# Designing a minibinder against a mosquito galectin

The target is a galectin from Culicinae, or possibly one domain of it.

Target sequence: MSDRAFRAYLPTKPKSGDEILLRAKLKDDAVRFSVNFCLSRPEGISECHSPPHIAYHFRTDFFDNEESVTIHNWKNGGFWQAEIEEPNNWISDRSAVFCLIFRFHEEYIKVFAEDTQHTPDYEFEHQYPMEAIKMIELWDDFEYVEELTFKYNRS

Starting binder: MKSLIKEINVDKPFIDLEYLVKVAIEFMKSEGISKPDEIIIRPDEDNPDGSKIIITLDIEELEN

A model of the two together, with the target as the first chain:
């Protein structure tokens, strides 16, 4: 059970070219964090539980004696789907502020580790219509957010 | 590029992200802006305990 989620409705429906930039700091001893792009939460769902419909789930797990991993997934009707696991190439230093950029595109959510990159570090094929995404959630071992920026009219 | 800035005092900067985004949307409406280029939410750099949040709306000026 995660300790808490920081969540917000997106200001507008996502469209191709829209982008969300997150700069954040994890706890120095973080063991995981996740970012969810969700459909609306049903009434009566505990704020301590993830919603039943997650369009895109980005998670990094840190281990003491093993290589950290990043997981990409989605959730349909309360069930996690087939996850994709890769080595963690996203956050090397839990003592520093890190950046994640999520850019919406017709076929993919494109994910960047730096705001100056032209090529995404990961692309997640849409499983729900992009326009159905209503919320962003930040789960687990975030210490603070340094910046949350909504950018519009990207292509 | 024109920037509009609003400051908010908070008890804890991340407890209520929903509130911060709602304030940003209300700020847009009060200024008559339906479609900014960017909405930027971050702690005031001059207030290291994070008790003040800066909301910036960046808006592209009309072309001449």
């Amino acid at each position: 059970m995660s300790d808490r989620a920081f969540r917000a409705y997106l200001p507008t429906k996502p469209k191709s070219g829209d982008e969300i930039l997150l700069r954040a700091k994890l706890k120095d001893d973080a063991v995981r964090f996740s970012v969810n792009f969700c459909l609306s939460r049903p009434e009566g769902i505990s704020e301590c539980h993830s919603p039943p419909h997650i369009a895109y789930h980005f998670r990094t797990d840190f281990f003491d004696n093993e290589e950290s991993v990043t997981i990409h997934n989605w959730k349909n009707g309360g069930f996690w789907q087939a996850e994709i696991e890769e080595p963690n190439n996203w956050i090397s230093d839990r003592s520093a502020v890190f950046c994640l950029i999520f850019r919406f595109h017709e076929e993919y959510i494109k994910v960047f580790a730096e705001d100056t990159q032209h090529t995404p570090d990961y692309e997640f094929e849409h499983q729900y219509p992009m326009e159905a995404i209503k919320m962003i959630e930040l789960w687990d071992d975030f210490e603070y957010v340094e910046e949350l920026t909504f950018k519009y009219n990207r292509s | 590029m024109k920037s509009l800035i609003k400051e908010i005092n908070v008890d804890k900067p991340f407890i209520d992200l929903e509130y911060l985004v709602k304030v940003a949307i209300e700020f847009m409406k009060s200024e008559g802006i339906s479609k900014p280029d960017e909405i930027i939410i971050r702690p005031d750099e001059d207030n290291p305990d994070g008790s003040k949040i800066i909301i910036t709306l960046d808006i592209e000026e009309l072309e001449n």

All structures and binding changes described here were predicted by computation, not measured.

## Step 1: E18Y/D37W

Bearing E18Y/D37W, the binder was predicted to bind less strongly than the starting design, which remained the reference. Binder positions 18, in the first helix, and 37, in the second strand, kept their backbone hydrogen bonds to the target's Arg7 and Tyr152. The new Tyr18 also lay against target Tyr9, and Trp37 against Arg154. These added contacts do not explain the decline.

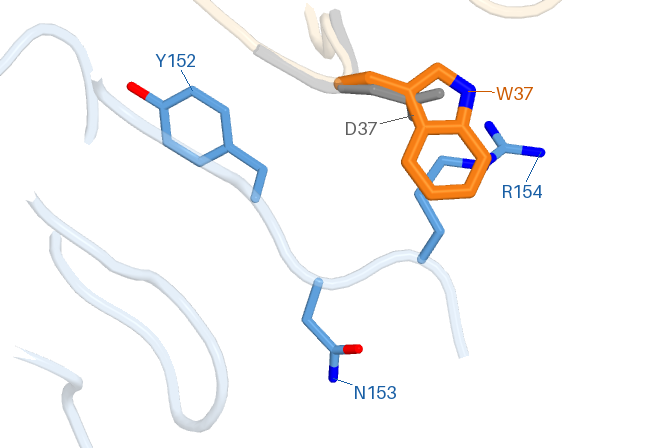
D37W near target Tyr152, Asn153 and Arg154, with the old side chain gray, the new one orange and target residues blue. Throughout, dashed lines are the polar contacts of just the one model drawn; the text follows the consensus of the predictions, so the two can differ.

## Step 2: I41R/R42Y

I41R/R42Y made for a far worse predicted binder and was dropped. In the binder's second strand, Ile41 had formed a backbone hydrogen bond to target Leu148, and Arg42 a salt bridge to Glu147. The variant could not be placed reliably on the target. Putting a charge near hydrophobic Leu148 or losing the salt bridge might each have been costly.

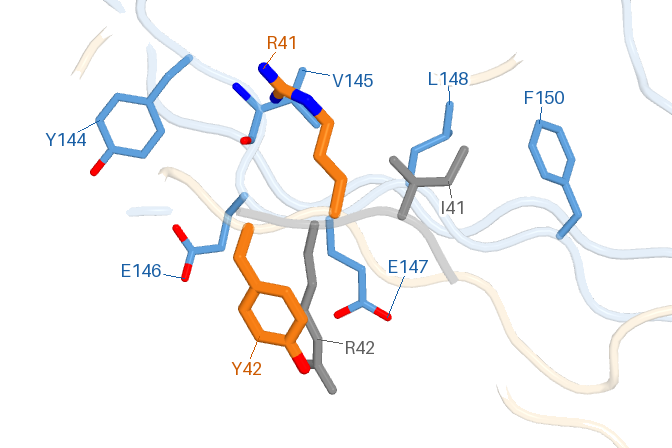
I41R/R42Y laid onto the earlier design's pose, beside target Tyr144 through Leu148 and Phe150.

## Step 3: E38S/P43I

Following E38S/P43I, the binder was expected to bind more tightly, and it became the reference. Binder Ser38 touched target Lys151, as glutamate had. Pro43 had rested against target Glu146, whereas Ile43 formed a backbone hydrogen bond to it and contacted Val145, which binder Phe14 no longer reached. Proline has no backbone NH to donate, so replacing it plausibly extended the pairing between binder and target strands. Neither mutation was tested alone.

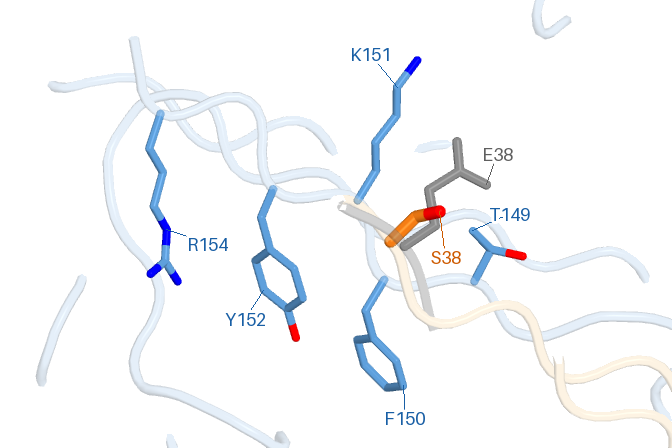
E38S beside target Thr149, Phe150, Lys151, Tyr152 and Arg154.

## Step 4: I25V/L62E

With I25V/L62E, the binder ended up with about the same predicted binding, so the reference stood. In the binder's first helix, Val25 met target Pro11 just as isoleucine had, suggesting that the smaller hydrophobic side chain sufficed. Loop position 62 made no lasting contact as either leucine or glutamate.

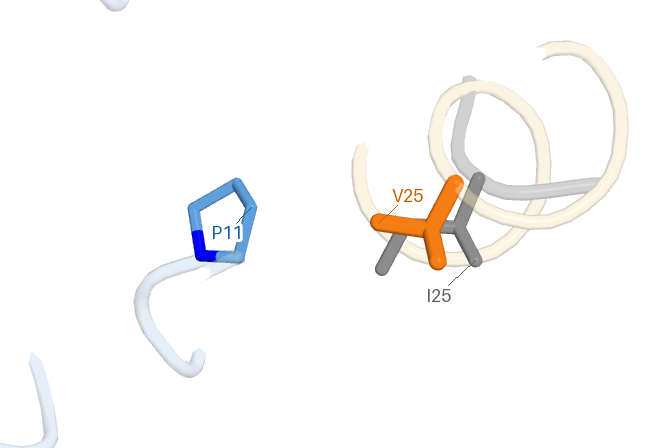
I25V beside target Pro11.

## Step 5: F14Y/I41F

F14Y/I41F impaired predicted binding and was set aside. Binder Phe14, in a loop, had grazed target Phe6, while Tyr14 lay against Arg4. Binder Phe41 kept its backbone bond and pressed against target Leu148 and Phe150. However, binder Val21 lost target Phe150, Ile25 lost Pro11, and Ile43 shifted from Val145 to Glu146. The larger ring at 41 may have crowded the helix away, though Tyr14 could also have contributed.

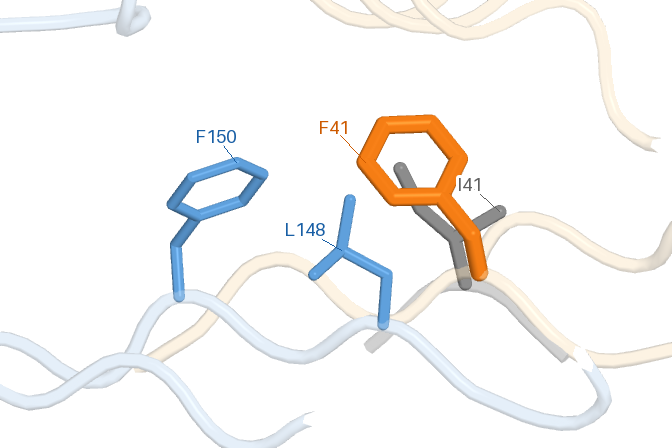
I41F beside target Leu148 and Phe150.

## Step 6: E18P/R42Y

Bearing E18P/R42Y, the binder was modelled as binding far less strongly, and the pair was discarded. Binder Pro18 touched target Phe6 and Arg7 but lost the backbone hydrogen bond to Arg7, consistent with proline's missing NH. Binder Tyr42 gave up arginine's contact with Glu147 and only brushed Glu146. R42Y had now appeared in two large predicted losses, each time with another suspect mutation.

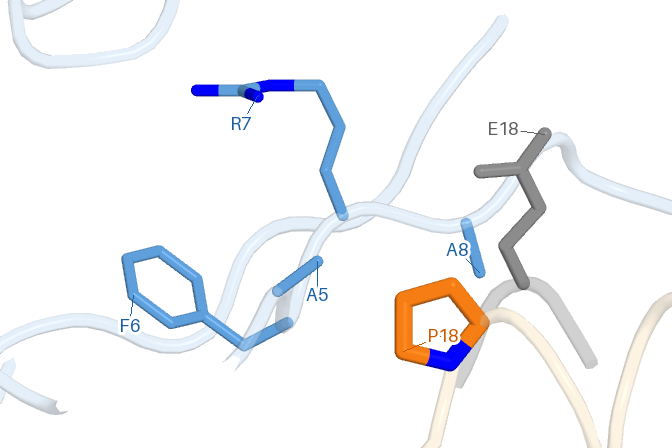
E18P beside target Ala5, Phe6, Arg7 and Ala8.

## Step 7: I33V/K35E

I33V/K35E made for an essentially unchanged binder in the prediction and was not kept. Neither loop residue had held a stable contact with the target in the reference. Binder Val33 still had none, and Glu35 only skimmed target Arg154. The opposite charges were compatible, but apparently too loosely engaged to matter.

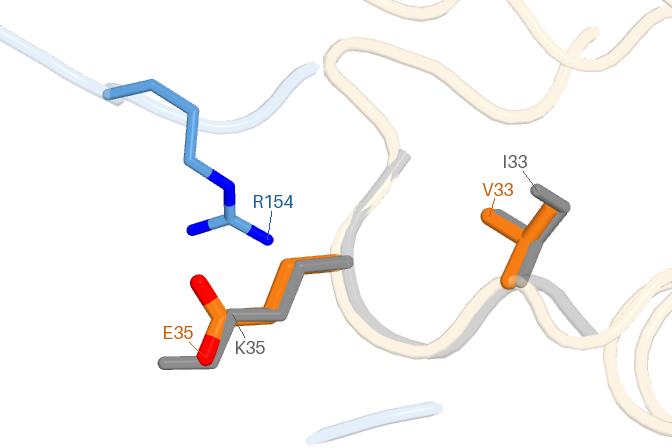
K35E and I33V, shown with target Arg154.

## Step 8: E18Q/S38D

Following E18Q/S38D, the binder was expected to bind about as tightly as the reference, which stayed in place. Binder Gln18 preserved the backbone bond to target Arg7 and added contact with Tyr9, while Leu17 lost target Leu138. Binder Asp38 touched Lys151, as serine had. Position 18 thus seemed not to need a negative charge, and restoring one at 38 brought no evident benefit.

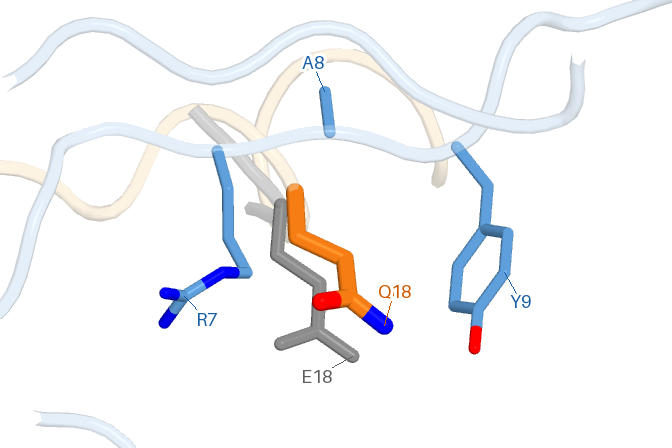
E18Q beside target Arg7, Ala8 and Tyr9.

## Step 9: D16N/I43L

As for D16N/I43L, predicted binding ended up about where it had been, and the reference was retained. Binder Asn16 lost aspartate's faint contact with target Arg7. Binder Leu43 leaned on Tyr144 and Glu146 instead of Val145, but kept the backbone bond to Glu146. This fitted the idea that the backbone at 43 mattered more than the exact side-chain shape.

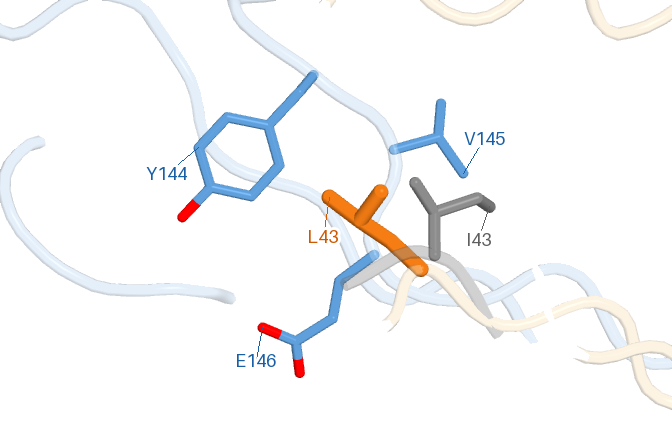
I43L beside target Tyr144, Val145 and Glu146.

## Step 10: I40N/R42H

I40N/R42H did not appreciably move predicted binding and was not carried forward. Binder Ile40 had lain across target Glu147 and Thr149, and Asn40 hydrogen-bonded to both. Binder His42 exchanged arginine's contact with Glu147 for contact with Glu146, including a hydrogen bond to its backbone. This polar face of the target strand evidently accepted polar partners, and Arg42 was replaceable in this combination.

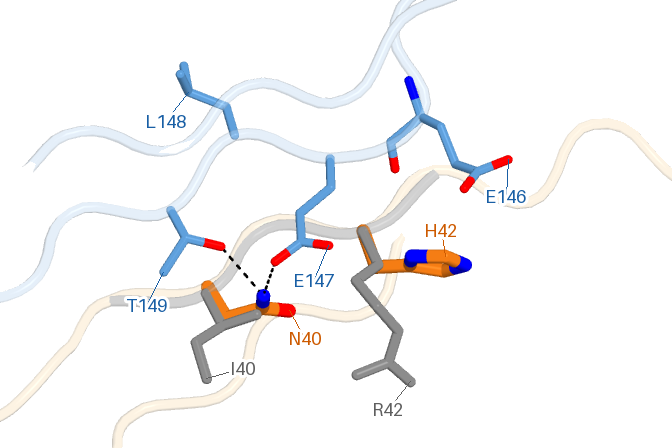
I40N/R42H beside target Glu146, Glu147, Leu148 and Thr149.

## Step 11: I39H/I40L

Bearing I39H/I40L, the binder was predicted to bind far less strongly and was rejected. No dependable bound arrangement emerged. Binder Ile39 had nestled among target Pro11, Phe150 and Tyr152 while hydrogen-bonding to the Phe150 backbone, and Ile40 had faced Glu147 and Thr149. Since position 40 had tolerated asparagine, a polar histidine in the hydrophobic cluster was the likelier cause, although it was not isolated.

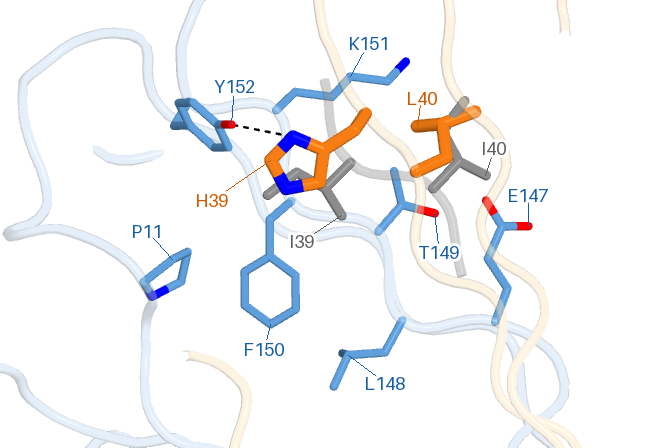
I39H/I40L beside target Pro11 and Glu147 through Tyr152.

## Step 12: F14L/V21R

F14L/V21R made for a much poorer predicted binder, leaving the reference in place. Binder Val21 had fitted against target Ala8, Pro11 and Phe150. Arg21 left that patch to touch target Tyr9 and hydrogen-bond to its backbone, as did binder Glu18. The new bonds probably could not repay the lost hydrophobic fit. Binder Leu14 also lost phenylalanine's light touch on target Phe6.

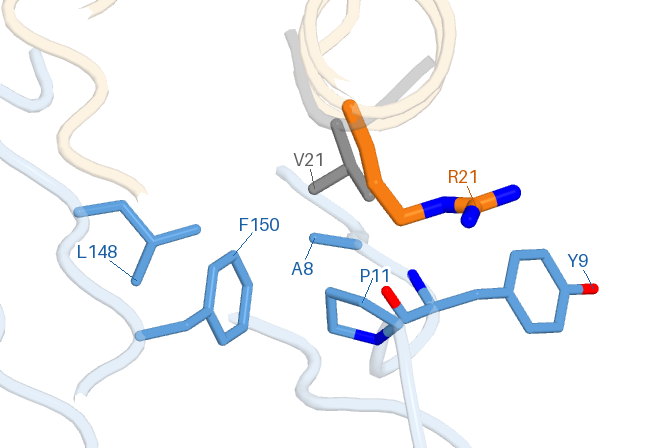
V21R beside target Ala8, Tyr9, Pro11, Leu148 and Phe150.

## Step 13: I15L/K35E/D37L/L62E

Following I15L/K35E/D37L/L62E, the binder was expected to bind more tightly, and it became the new reference. Binder Leu37 kept the backbone bond to target Tyr152 and settled against Arg154, whose long side chain offers some nonpolar surface. Binder Leu15 grazed Phe6 as isoleucine had, Glu35 brushed Arg154, and Glu62 stayed clear of the target. Elsewhere, binder Phe14 gained target Tyr144, and Ile25 loosened from Pro11.

K35E and L62E had each been in a neutral pair, making D37L a plausible but unproven contributor. Trp37 had also reached Arg154 in step 1 without a predicted gain, so that contact alone was no guarantee.

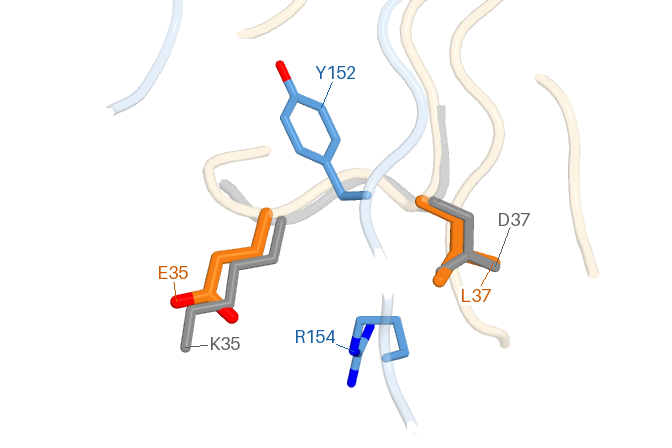
D37L and K35E beside target Tyr152 and Arg154.

## Step 14: I25V/E35D/D44E/E45D

With I25V/E35D/D44E/E45D, the binder ended up with predicted binding much like before, and the reference stood. Binder Val25 made firmer contact with target Pro11, and Asp35 formed a salt bridge to Arg154. The shorter Asp45 largely withdrew from target Tyr144, while strand position 44 remained uninvolved. These conservative changes may have offset one another, or each mattered little.

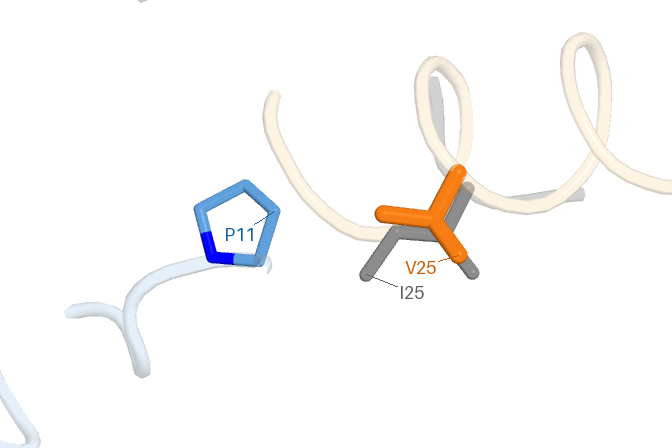
I25V shown with target Pro11.

## Step 15: P36L/I40T

P36L/I40T weakened predicted binding and was dropped. In the binder's loop, Leu36 rested on target Tyr152, which proline had only skimmed. Binder Thr40 kept isoleucine's contact with Thr149, hydrogen-bonded to it and also touched Glu147. Binder Leu17 lost target Arg7, while Ile25 regained Pro11. The contacts gave no clear explanation, although removing proline may have loosened the loop leading into the strand.

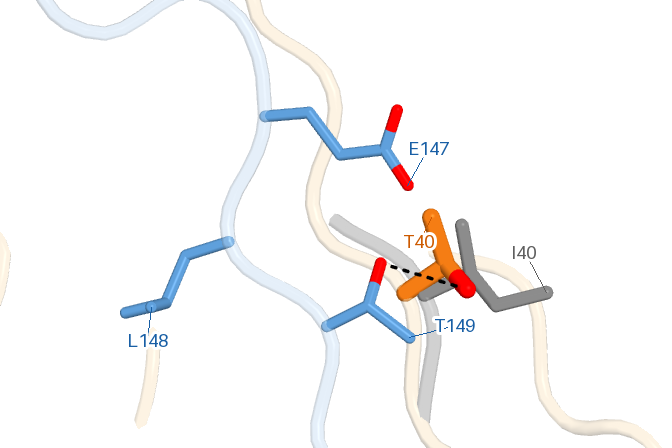
I40T beside target Glu147, Leu148 and Thr149.

## Step 16: F14L/V21F/I39E/E60K

Bearing F14L/V21F/I39E/E60K, the binder was computed to bind far less strongly and was discarded. Binder Leu14 lost phenylalanine's contacts with target Glu143 and Tyr144. The bulkier Phe21 traded target Ala8 for Leu148, and binder Leu17 came away from Phe6, Arg7 and Leu138, although Glu18 gained a salt bridge to Arg7.

Binder Glu39 kept its backbone bond and hydrogen-bonded to Tyr152, but lost the hydrophobic contacts with Pro11 and Phe150. E60K removed a loop salt bridge to target Arg154. Any of these disruptions could have contributed.

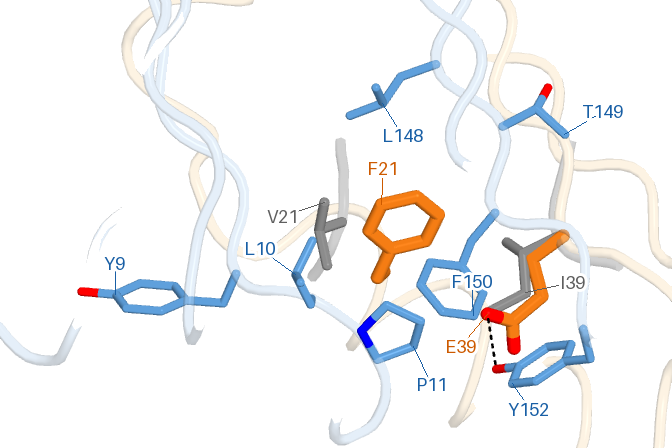
V21F and I39E beside target Tyr9 through Pro11, Leu148 through Phe150, and Tyr152.

## The final design

The best design came from step 13 and carried I15L/K35E/D37L/E38S/P43I/L62E. It was predicted to bind far better than the start, with a confidently modelled interface.

Final binder: MKSLIKEINVDKPFLDLEYLVKVAIEFMKSEGISEPLSIIIRIDEDNPDGSKIIITLDIEEEEN

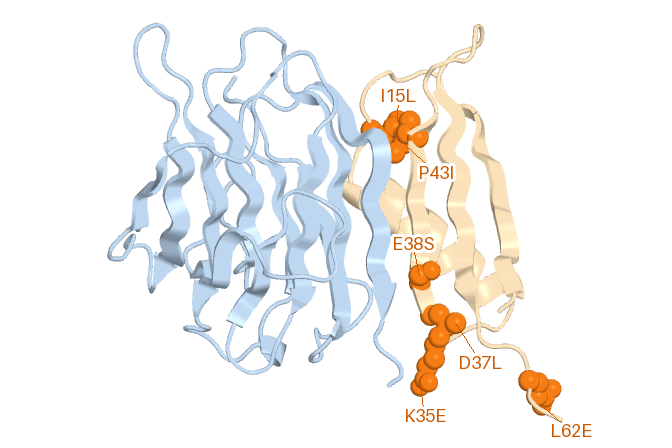
The whole final complex, with the target pale blue, the binder pale orange and side chains that differ from the start as orange spheres.

## What this target wants

The predictions favored a binder strand running along the target's strand, with backbone hydrogen bonds from binder positions 37, 39, 41 and 43 to target Tyr152, Phe150, Leu148 and Glu146. Medium-sized aliphatic side chains suited these positions: leucine at 37, isoleucine at 39 and 41, and isoleucine or leucine rather than proline at 43. The intervening positions were more permissive, accepting serine or aspartate at 38 and the pair Asn40/His42.

In the binder's helix, the predictions favored Leu17 against target Phe6, Arg7 and Leu138, and compact Val21 against Ala8, Pro11 and Phe150. Glutamate or glutamine served at 18, preserving the backbone bond to Arg7. At the edges, the best design had Phe14 and Glu45 against target Tyr144, and Glu60 paired with Arg154.

The changes to avoid, though always tested alongside others, were polar or charged residues at binder positions 21, 39 and 41, aromatic rings at 21 and 41, proline at 18, tyrosine at 42 and replacement of Phe14. Extra peripheral contacts often brought no predicted gain, so the models favored preserving the strand pairing and its hydrophobic core first.